# Side-chain substitutions in a minibinder against a C40 peptidase

The target was a C40 family peptidase from Bacillaceae, possibly a single domain of a longer protein, and the binder was a helical protein of 93 residues. All structures and outcomes here were computed, and no affinity was measured.

Target sequence: MKVSNTAVSSQTPATNSSKLDALIAEAKKYIGVPYKWGGSTPAAFDCSGYLNYVYNNVGISIPRTVSTIWDATKPVSTPKVGDIVFFNTSSGPSHAGIYLGDNQFIHSGSSTGVTISDMSLSYWKTRYLGVRTAL

Starting binder: SRKRRILRELRRVRRAARGFPRRILRDVDFAIDAAESVEEIPAQQAKAILQILGDIGEMLARAHGYSPRQKRLLRREIAIAKRNVRRLLRELQ

A model of the two together, with the target as the first chain:
Amino acid sequence: MKVSNTAVSSQTPATNSSKLDALIAEAKKYIGVPYKWGGSTPAAFDCSGYLNYVYNNVGISIPRTVSTIWDATKPVSTPKVGDIVFFNTSSGPSHAGIYLGDNQFIHSGSSTGVTISDMSLSYWKTRYLGVRTAL
Amino acid sequence: SRKRRILRELRRVRRAARGFPRRILRDVDFAIDAAESVEEIPAQQAKAILQILGDIGEMLARAHGYSPRQKRLLRREIAIAKRNVRRLLRELQ
Repeated sequence: MKVSNTAVSSQTPATNSSKLDALIAEAKKYIGVPYKWGGSTPAAFDCSGYLNYVYNNVGISIPRTVSTIWDATKPVSTPKVGDIVFFNTSSGPSHAGIYLGDNQFIHSGSSTGVTISDMSLSYWKTRYLGVRTAL
Repeated sequence: SRKRRILRELRRVRRAARGFPRRILRDVDFAIDAAESVEEIPAQQAKAILQILGDIGEMLARAHGYSPRQKRLLRREIAIAKRNVRRLLRELQ
């Protein structure tokens, strides 16, 4: 018998979908927030400060730096919406964003601030290190 | 054209980047080559150029072993290049 009620945790499939939807909505809230090295709040973010803030606000704790997020996440072979995509923009895992589907990711870029970028573009493609999940 | 202006500024960045690590020169050359290969710079490529310029700026903020004059020159050229690429992005919206 499938239990369905109006309580806070009543819909198991909707709860999983709702958490993912909340993550993506939270991520998009900050489009346009400027980039600042060390930034960890909506006043300004660096790339991992943005991820840390967004995930934490939906109840998922991840570390503060790109390399520690990489170490704390599990690799996956195919990106799914909500997974973290990683790039080598300087040395090792040094940039990351949240995958949105269709080769798009949202991130705090070092001169753009929070924006949606296309990982099929050769700049990102040649630096791509893989996709990992914190979910 | 906006493309020609951006290429001119990227080449000034490249000249100012001499003496810095090879990765910086390689990234600037990537930006130049990509911009040269298209008639008009698309928005996603302009965002990638801004990423390159921003990453160089962050490296400069933490860099050791370079003269203050070298760092100031490169920082100035990066700021000019960013302004031109940001203008292009506004025009593309």

The site on the target comprised a helical stretch from Ser122 to Arg127, the adjoining Leu121, strand residues Thr115 to Asp118, and loops bearing Tyr35, Thr89, Ser90 and Ser110 to Thr112. The binder's helix 3 supplied most contacts, flanked by helices 2 and 4.

Each variant was built on the reference, the best design up to that point, and compared with it. All substitutions were in the binder.

## 1. p.Ala48Leu

Ala48, in helix 3, packed against target Tyr123. With leucine here, the modelled interface improved greatly, and the variant became the reference. Leu48 reached target Leu121 as well as Tyr123. The larger hydrocarbon side chain probably buried nonpolar surface that a methyl group had left uncovered.

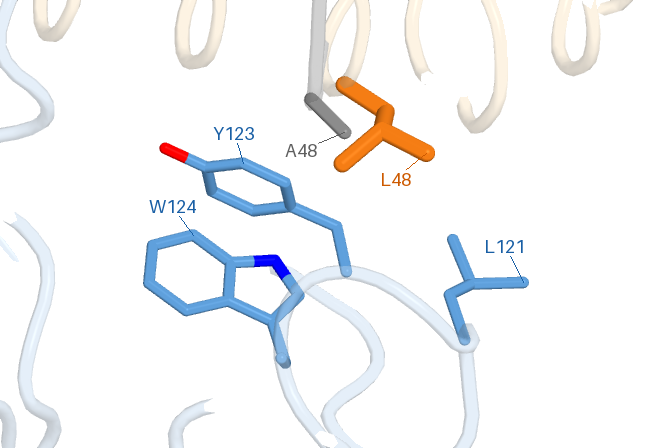
The p.Ala48Leu substitution beside target Leu121, Tyr123 and Trp124, with the old side chain gray, the new one orange and target residues blue. Only one of the repeated predictions is pictured each time, with dashes for its possible hydrogen bonds; the description keeps to bonds found in a majority of the models.

## 2. p.Leu48Met and p.Lys82Arg

Leu48 lay against target Leu121 and Tyr123, while Lys82, in helix 4, packed on target Ser111 and hydrogen-bonded to it. The pair was computed to be strongly unfavorable. Met48 kept the same partners, and Arg82 kept the hydrogen bond without the packing. Binder Gly54 also lost its backbone bond to Ser111. That loop may have fitted less well, but neither substitution could be blamed individually.

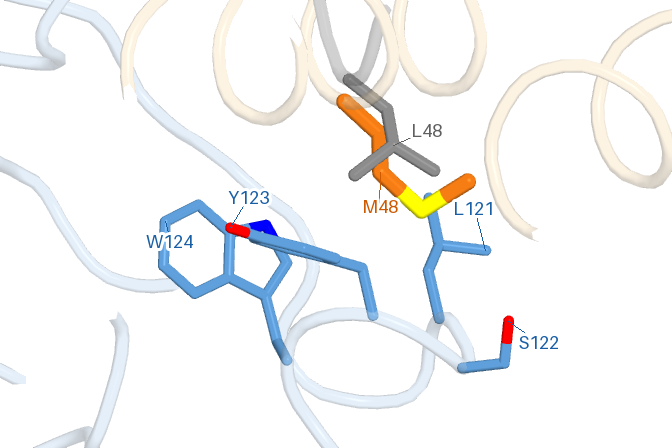
Position 48 in p.Leu48Met, with target Leu121, Ser122, Tyr123 and Trp124.

## 3. p.Asp55Arg

Asp55, in helix 3, hydrogen-bonded to target Ser110 and Tyr123 and touched Thr89. Arginine was predicted to destabilize the complex severely, and no reliable binding arrangement emerged. A short carboxylate accepts hydrogen bonds from hydroxyl groups, a role that a long, positive donor presumably could not fill.

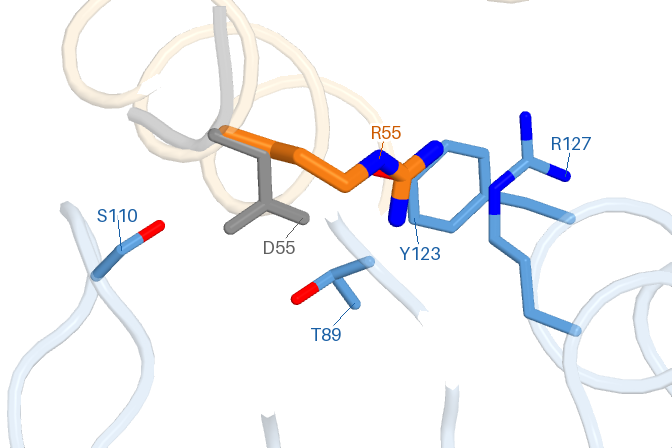
The p.Asp55Arg variant laid onto the reference pose, near target Thr89, Ser110, Tyr123 and Arg127.

## 4. p.Asp27Asn

From helix 2, Asp27 formed a salt bridge with target Arg127. The modelled interface deteriorated sharply with asparagine. Asn27 still hydrogen-bonded to Arg127, although binder Asp55 lost touch with target Thr89. Because aspartate and asparagine are nearly the same size, the missing negative charge was the likely cause.

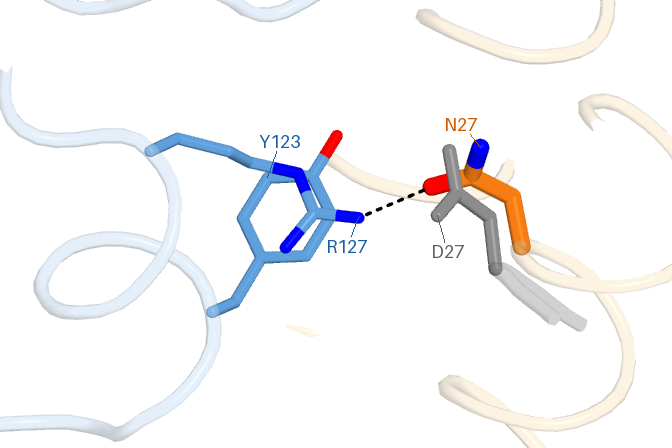
Target Tyr123 and Arg127 alongside p.Asp27Asn.

## 5. p.Lys82Tyr

Lys82 rested on target Ser111 and hydrogen-bonded to it. Tyrosine was expected to reduce affinity greatly, and the binder could not be placed with confidence. A rigid ring may have been unable to follow the flexible lysine's path to the loop.

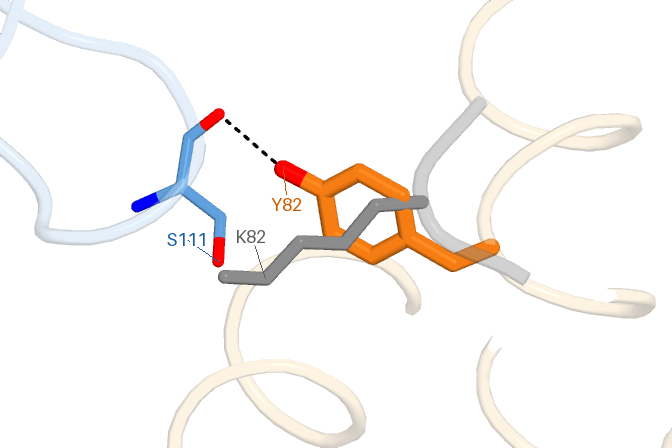
The p.Lys82Tyr substitution and target Ser111.

## 6. p.Gln44Ser and p.Lys47Asn

In helix 3, Gln44 and Lys47 both hydrogen-bonded to the backbone of target Ile116, and Lys47 also bonded to Thr115. The modelled interface was essentially unchanged in quality, so the reference stayed. Ser44 had no lasting contact, Asn47 only grazed target Thr112, and binder Leu48 lost target Leu121. The strand bonds may have contributed little overall, perhaps because water could replace them.

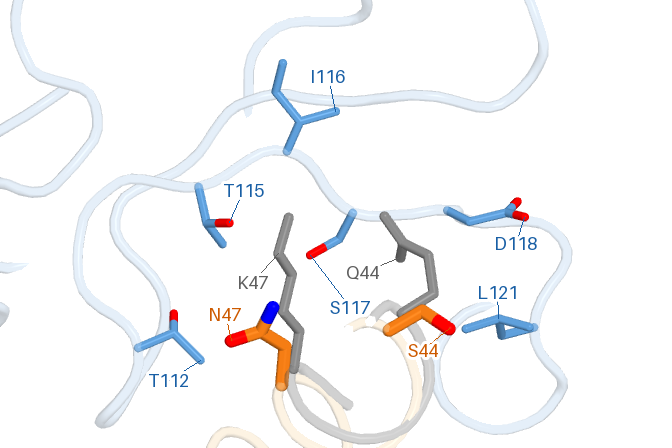
The p.Gln44Ser and p.Lys47Asn substitutions by target Thr112, Thr115 to Asp118, and Leu121.

## 7. p.Met59Lys

Met59, in helix 3, made only glancing contact with target Thr89 and Ser90. Lysine was predicted to stabilize the complex substantially and joined Leu48 in the new reference. Lys59 hydrogen-bonded to the Thr89 backbone and packed on Ser90, so an amine probably suited this polar loop better than a thioether. Elsewhere, binder Leu48 gained target Trp124 and binder Phe30 gained target Arg127, while some backbone bonds to target Ser110 and Ser111 disappeared.

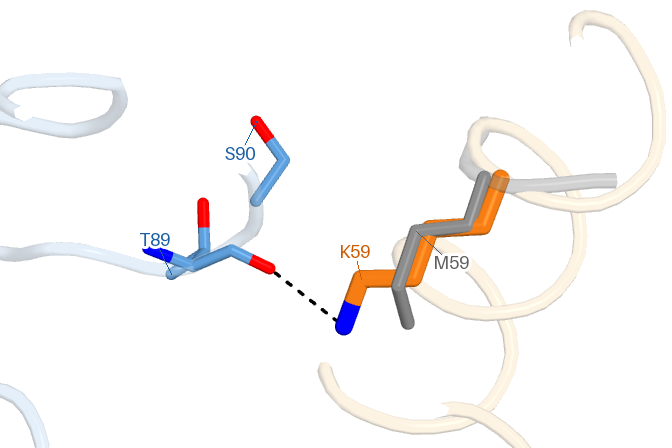
Position 59 in p.Met59Lys, next to target Thr89 and Ser90.

## 8. p.Leu48Asn

Leu48 now packed against target Leu121, Tyr123 and Trp124. Its replacement by asparagine was computed to be highly unfavorable. Asn48 hydrogen-bonded to Trp124 but gave up the packing. As the two side chains are similar in size, this patch appeared to need nonpolar surface more than a hydrogen bond.

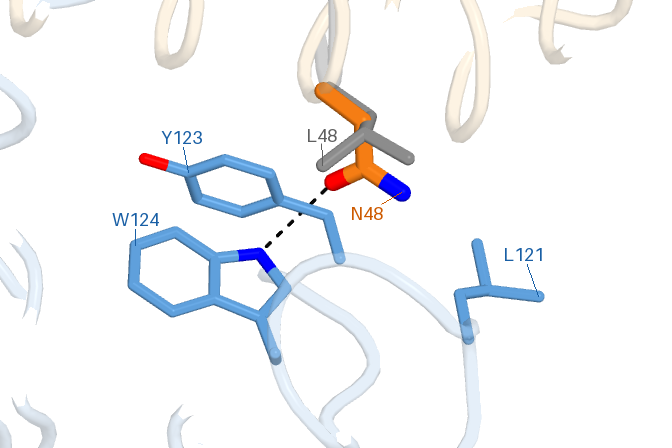
Target Leu121, Tyr123 and Trp124 around p.Leu48Asn.

## 9. p.Lys59Gln

Lys59 bonded to the backbone of target Thr89 and lay against Ser90. With glutamine, the modelled interface deteriorated markedly. Gln59 scarcely reached Thr89, probably because it was too short. Binder Arg23 gained backbone bonds to the same loop but also came near target Arg127, a like charge.

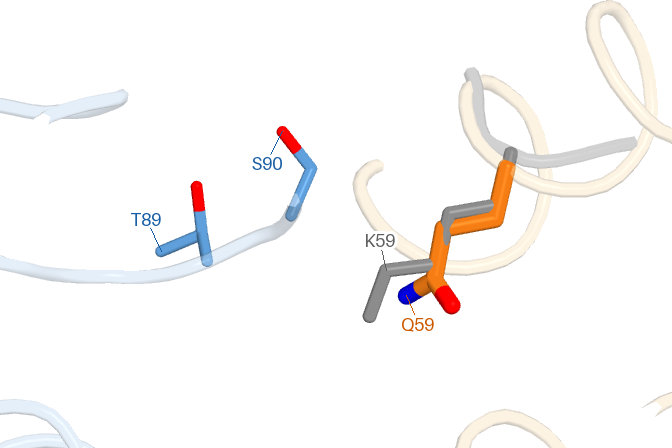
The p.Lys59Gln substitution facing target Thr89 and Ser90.

## 10. p.Gln44His and p.Glu58Ala

Gln44 hydrogen-bonded to the backbone of target Ile116 and Asp118 and packed on Ser117 and Asp118. Glu58, farther along helix 3, hydrogen-bonded to target Tyr35. Together the substitutions were expected to reduce affinity considerably. His44 packed on target Leu121 instead of the strand, Ala58 made no steady contact, and binder Leu48 lost target Trp124. Since variant 6 had tolerated losing Gln44, the broken Tyr35 bond was a plausible cause, though disturbance by the histidine was equally possible.

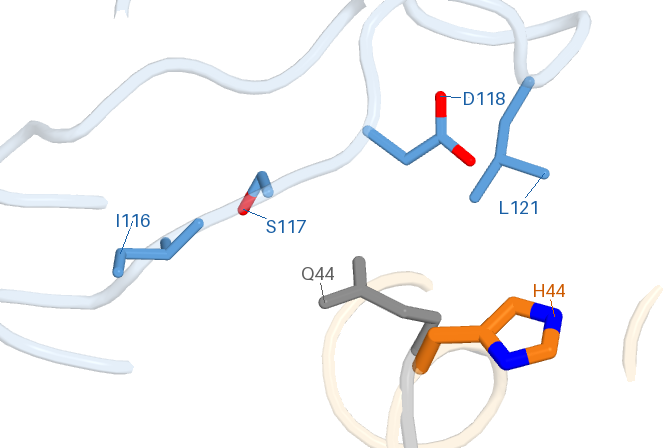
Position 44 in p.Gln44His, with target Ile116, Ser117, Asp118 and Leu121.

## 11. p.Ala43Glu and p.Gln45His

In helix 3, Ala43 had no persistent target contact, and Gln45 just brushed target Leu121. The pair was computed to be favorable, and both substitutions were carried forward. Neither new residue added a contact, although binder Lys47 gained packing on target Thr115 and binder Leu50 on target Ser111. The helix may have settled differently, but the contacts did not explain how, or which substitution mattered.

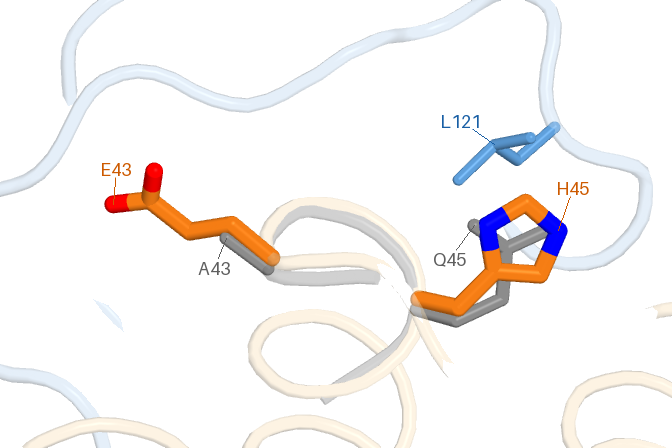
The p.Ala43Glu and p.Gln45His substitutions, shown with target Leu121.

## 12. p.Phe30Thr and p.Lys47Gln

Phe30, in helix 2, covered target Ser122, Tyr123, Thr126 and Arg127, while Lys47 bonded to target Thr115 and the Ile116 backbone. This variant was predicted to destabilize the complex. Thr30 touched only Tyr123, and Gln47 kept only the Thr115 bond. Given the tolerance in variant 6, loss of the broad aromatic face seemed the likelier cause, although it was not tested alone.

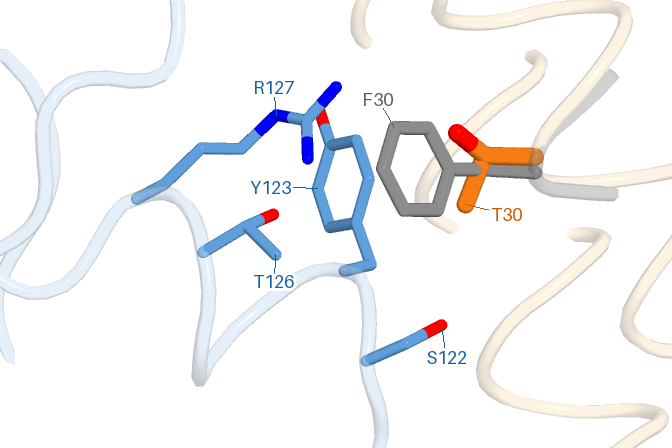
Position 30 in p.Phe30Thr, against target Ser122, Tyr123, Thr126 and Arg127.

## 13. p.Gln51Lys

Midway along helix 3, Gln51 packed on target Gly109 and Trp124 and hydrogen-bonded to both the side chain and backbone of Ser110. Lysine was expected to reduce affinity drastically, and no dependable pose was found. An amide both donates and accepts hydrogen bonds, whereas lysine's amine only donates, and its charge would probably have been costly to bury.

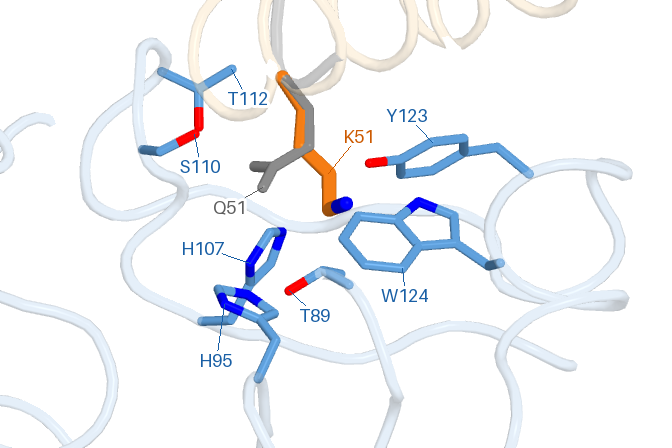
The p.Gln51Lys variant laid onto the reference pose, among target Thr89, His95, His107, Ser110, Thr112, Tyr123 and Trp124.

## 14. p.Leu50Val and p.Lys59Arg

Leu50, in helix 3, packed on target Ser111 and Thr112, and Lys59 engaged target Thr89 and Ser90. The modelled interface deteriorated greatly. Val50 kept the same partners, while Arg59 kept the Thr89 backbone bond but lost Ser90. Valine's weaker helix preference or arginine's bulkier tip could have been responsible, and the variant did not separate them.

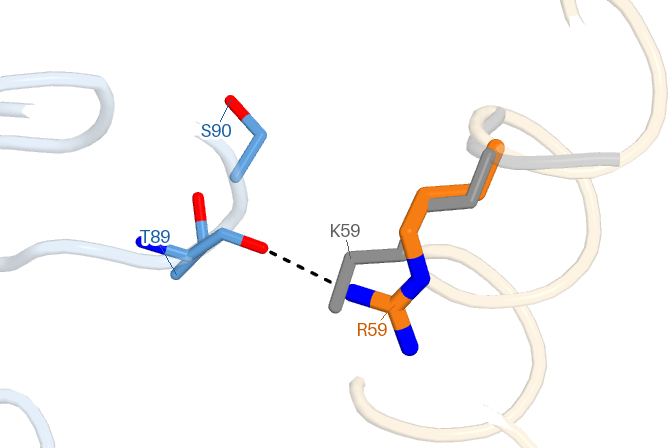
Target Thr89 and Ser90 beside p.Lys59Arg.

## 15. p.Lys59Leu and p.Lys82Val

Lys59 hydrogen-bonded to the backbone of target Thr89, and Lys82 to target Ser111. The double substitution was computed to be very unfavorable, leaving the binder's position uncertain. Neither hydrocarbon side chain could donate a hydrogen bond, so both loop attachments were presumably lost, with the share of each unknown.

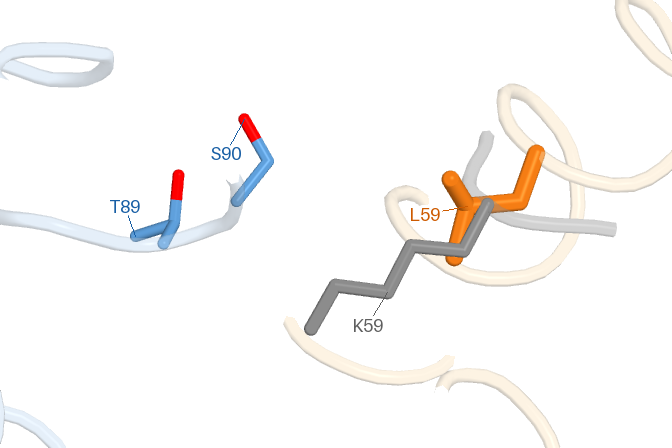
Position 59 in p.Lys59Leu, with target Thr89 and Ser90.

## 16. p.Glu58Arg

Glu58 hydrogen-bonded to target Tyr35. Arginine was predicted to destabilize the complex strongly, and no convincing pose remained. The charge reversal removed a good acceptor for the tyrosine hydroxyl and added bulk, either of which might have mattered.

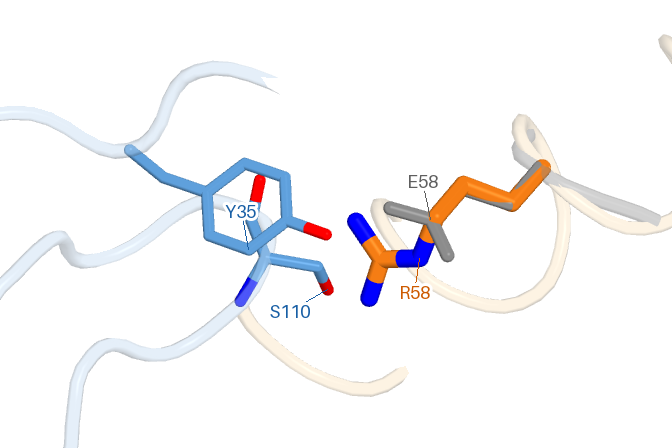
The p.Glu58Arg variant laid onto the reference pose, near target Tyr35 and Ser110.

## 17. p.Phe30Tyr and p.Gly54Ala

Phe30 lay across the target helix, while Gly54, in helix 3, made a backbone hydrogen bond to target Ser111. A large reduction in affinity was expected for this pair. Tyr30 retained the packing and added a bond to target Thr126. Ala54 pressed on target Ser110 and lost the Ser111 bond, and binder Glu58 lost target Tyr35. The added methyl may have pushed helix 3 off the loop, though a contribution from tyrosine could not be excluded.

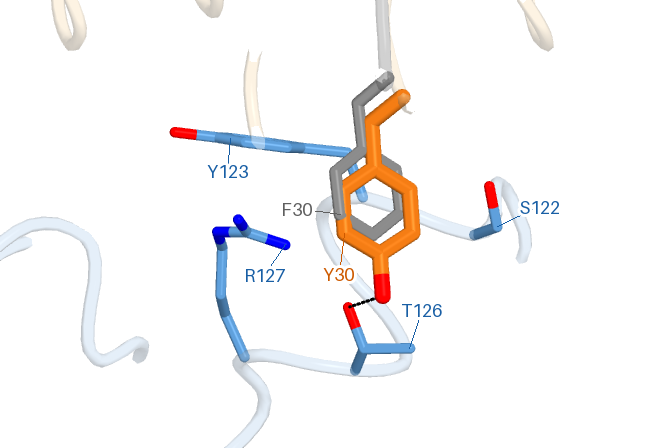
The p.Phe30Tyr substitution over target Ser122, Tyr123, Thr126 and Arg127.

## 18. p.Leu50Lys

Leu50 rested against target Ser111 and Thr112. With lysine, the modelled interface deteriorated substantially. Lys50 kept both contacts and added a backbone bond to Ser111, but binder Lys82 and Arg86 lost their bonds to that serine. The new positive charge may have repelled these helix 4 residues.

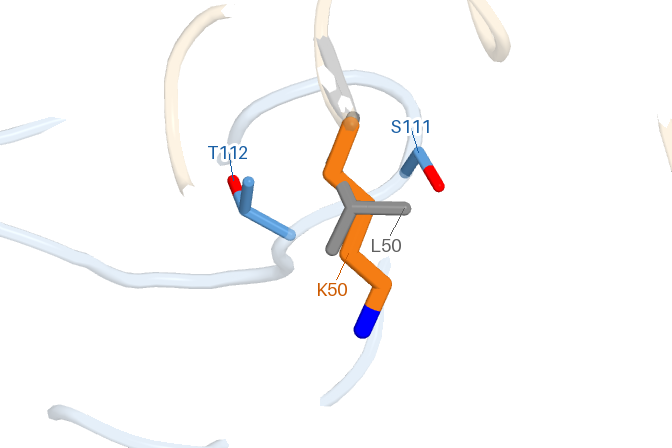
Position 50 in p.Leu50Lys, beside target Ser111 and Thr112.

## 19. p.Lys59Gln

Lys59, still contacting target Thr89 and Ser90, was changed to glutamine in the reference containing Glu43 and His45. The substitution was computed to be unfavorable, though less severely than in variant 9. Gln59 again only skimmed Thr89, supporting the inference that this loop needed lysine's reach and perhaps its charge.

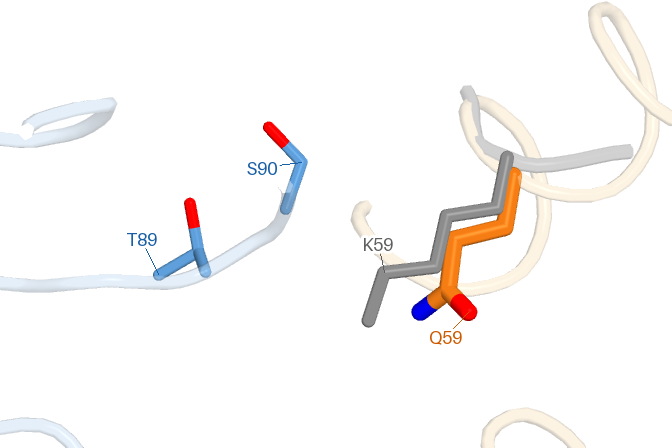
Target Thr89 and Ser90 with p.Lys59Gln.

## The resulting design and what the predictions favored

The best design was variant 11, carrying p.Ala43Glu, p.Gln45His, p.Ala48Leu and p.Met59Lys. Its interface was modelled with confidence and was greatly improved over the start.

Final binder: SRKRRILRELRRVRRAARGFPRRILRDVDFAIDAAESVEEIPEQHAKLILQILGDIGEKLARAHGYSPRQKRLLRREIAIAKRNVRRLLRELQ

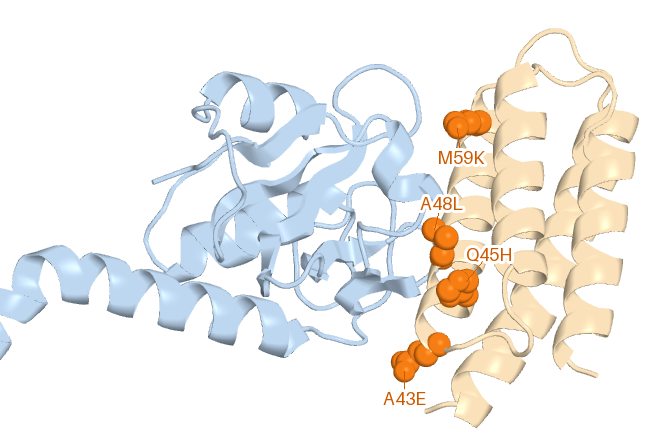
The whole final complex, with the target pale blue, the binder pale orange and side chains differing from the start as orange spheres.

The predictions favored nonpolar cover for the target's helical stretch: leucine at binder position 48 against Leu121, Tyr123 and Trp124, and, less certainly, phenylalanine at 30. Beside this patch, target Arg127 called for a negative charge at binder position 27.

At the target's loops, the predictions favored specific polar partners from the binder: Gln51 and Asp55 for Ser110, Glu58 for Tyr35, Lys59 for the Thr89 backbone, and Lys82 for Ser111. Leucine was preferred at binder position 50, and probably glycine at 54. Binder positions 44 and 47 tolerated smaller polar residues together, while Glu43 and His45 helped as a pair for unclear reasons.

The changes to avoid, according to the predictions, were positive charges at binder positions 50, 51, 55 and 58, a neutral amide at 27, 48 or 59, and tyrosine at 82.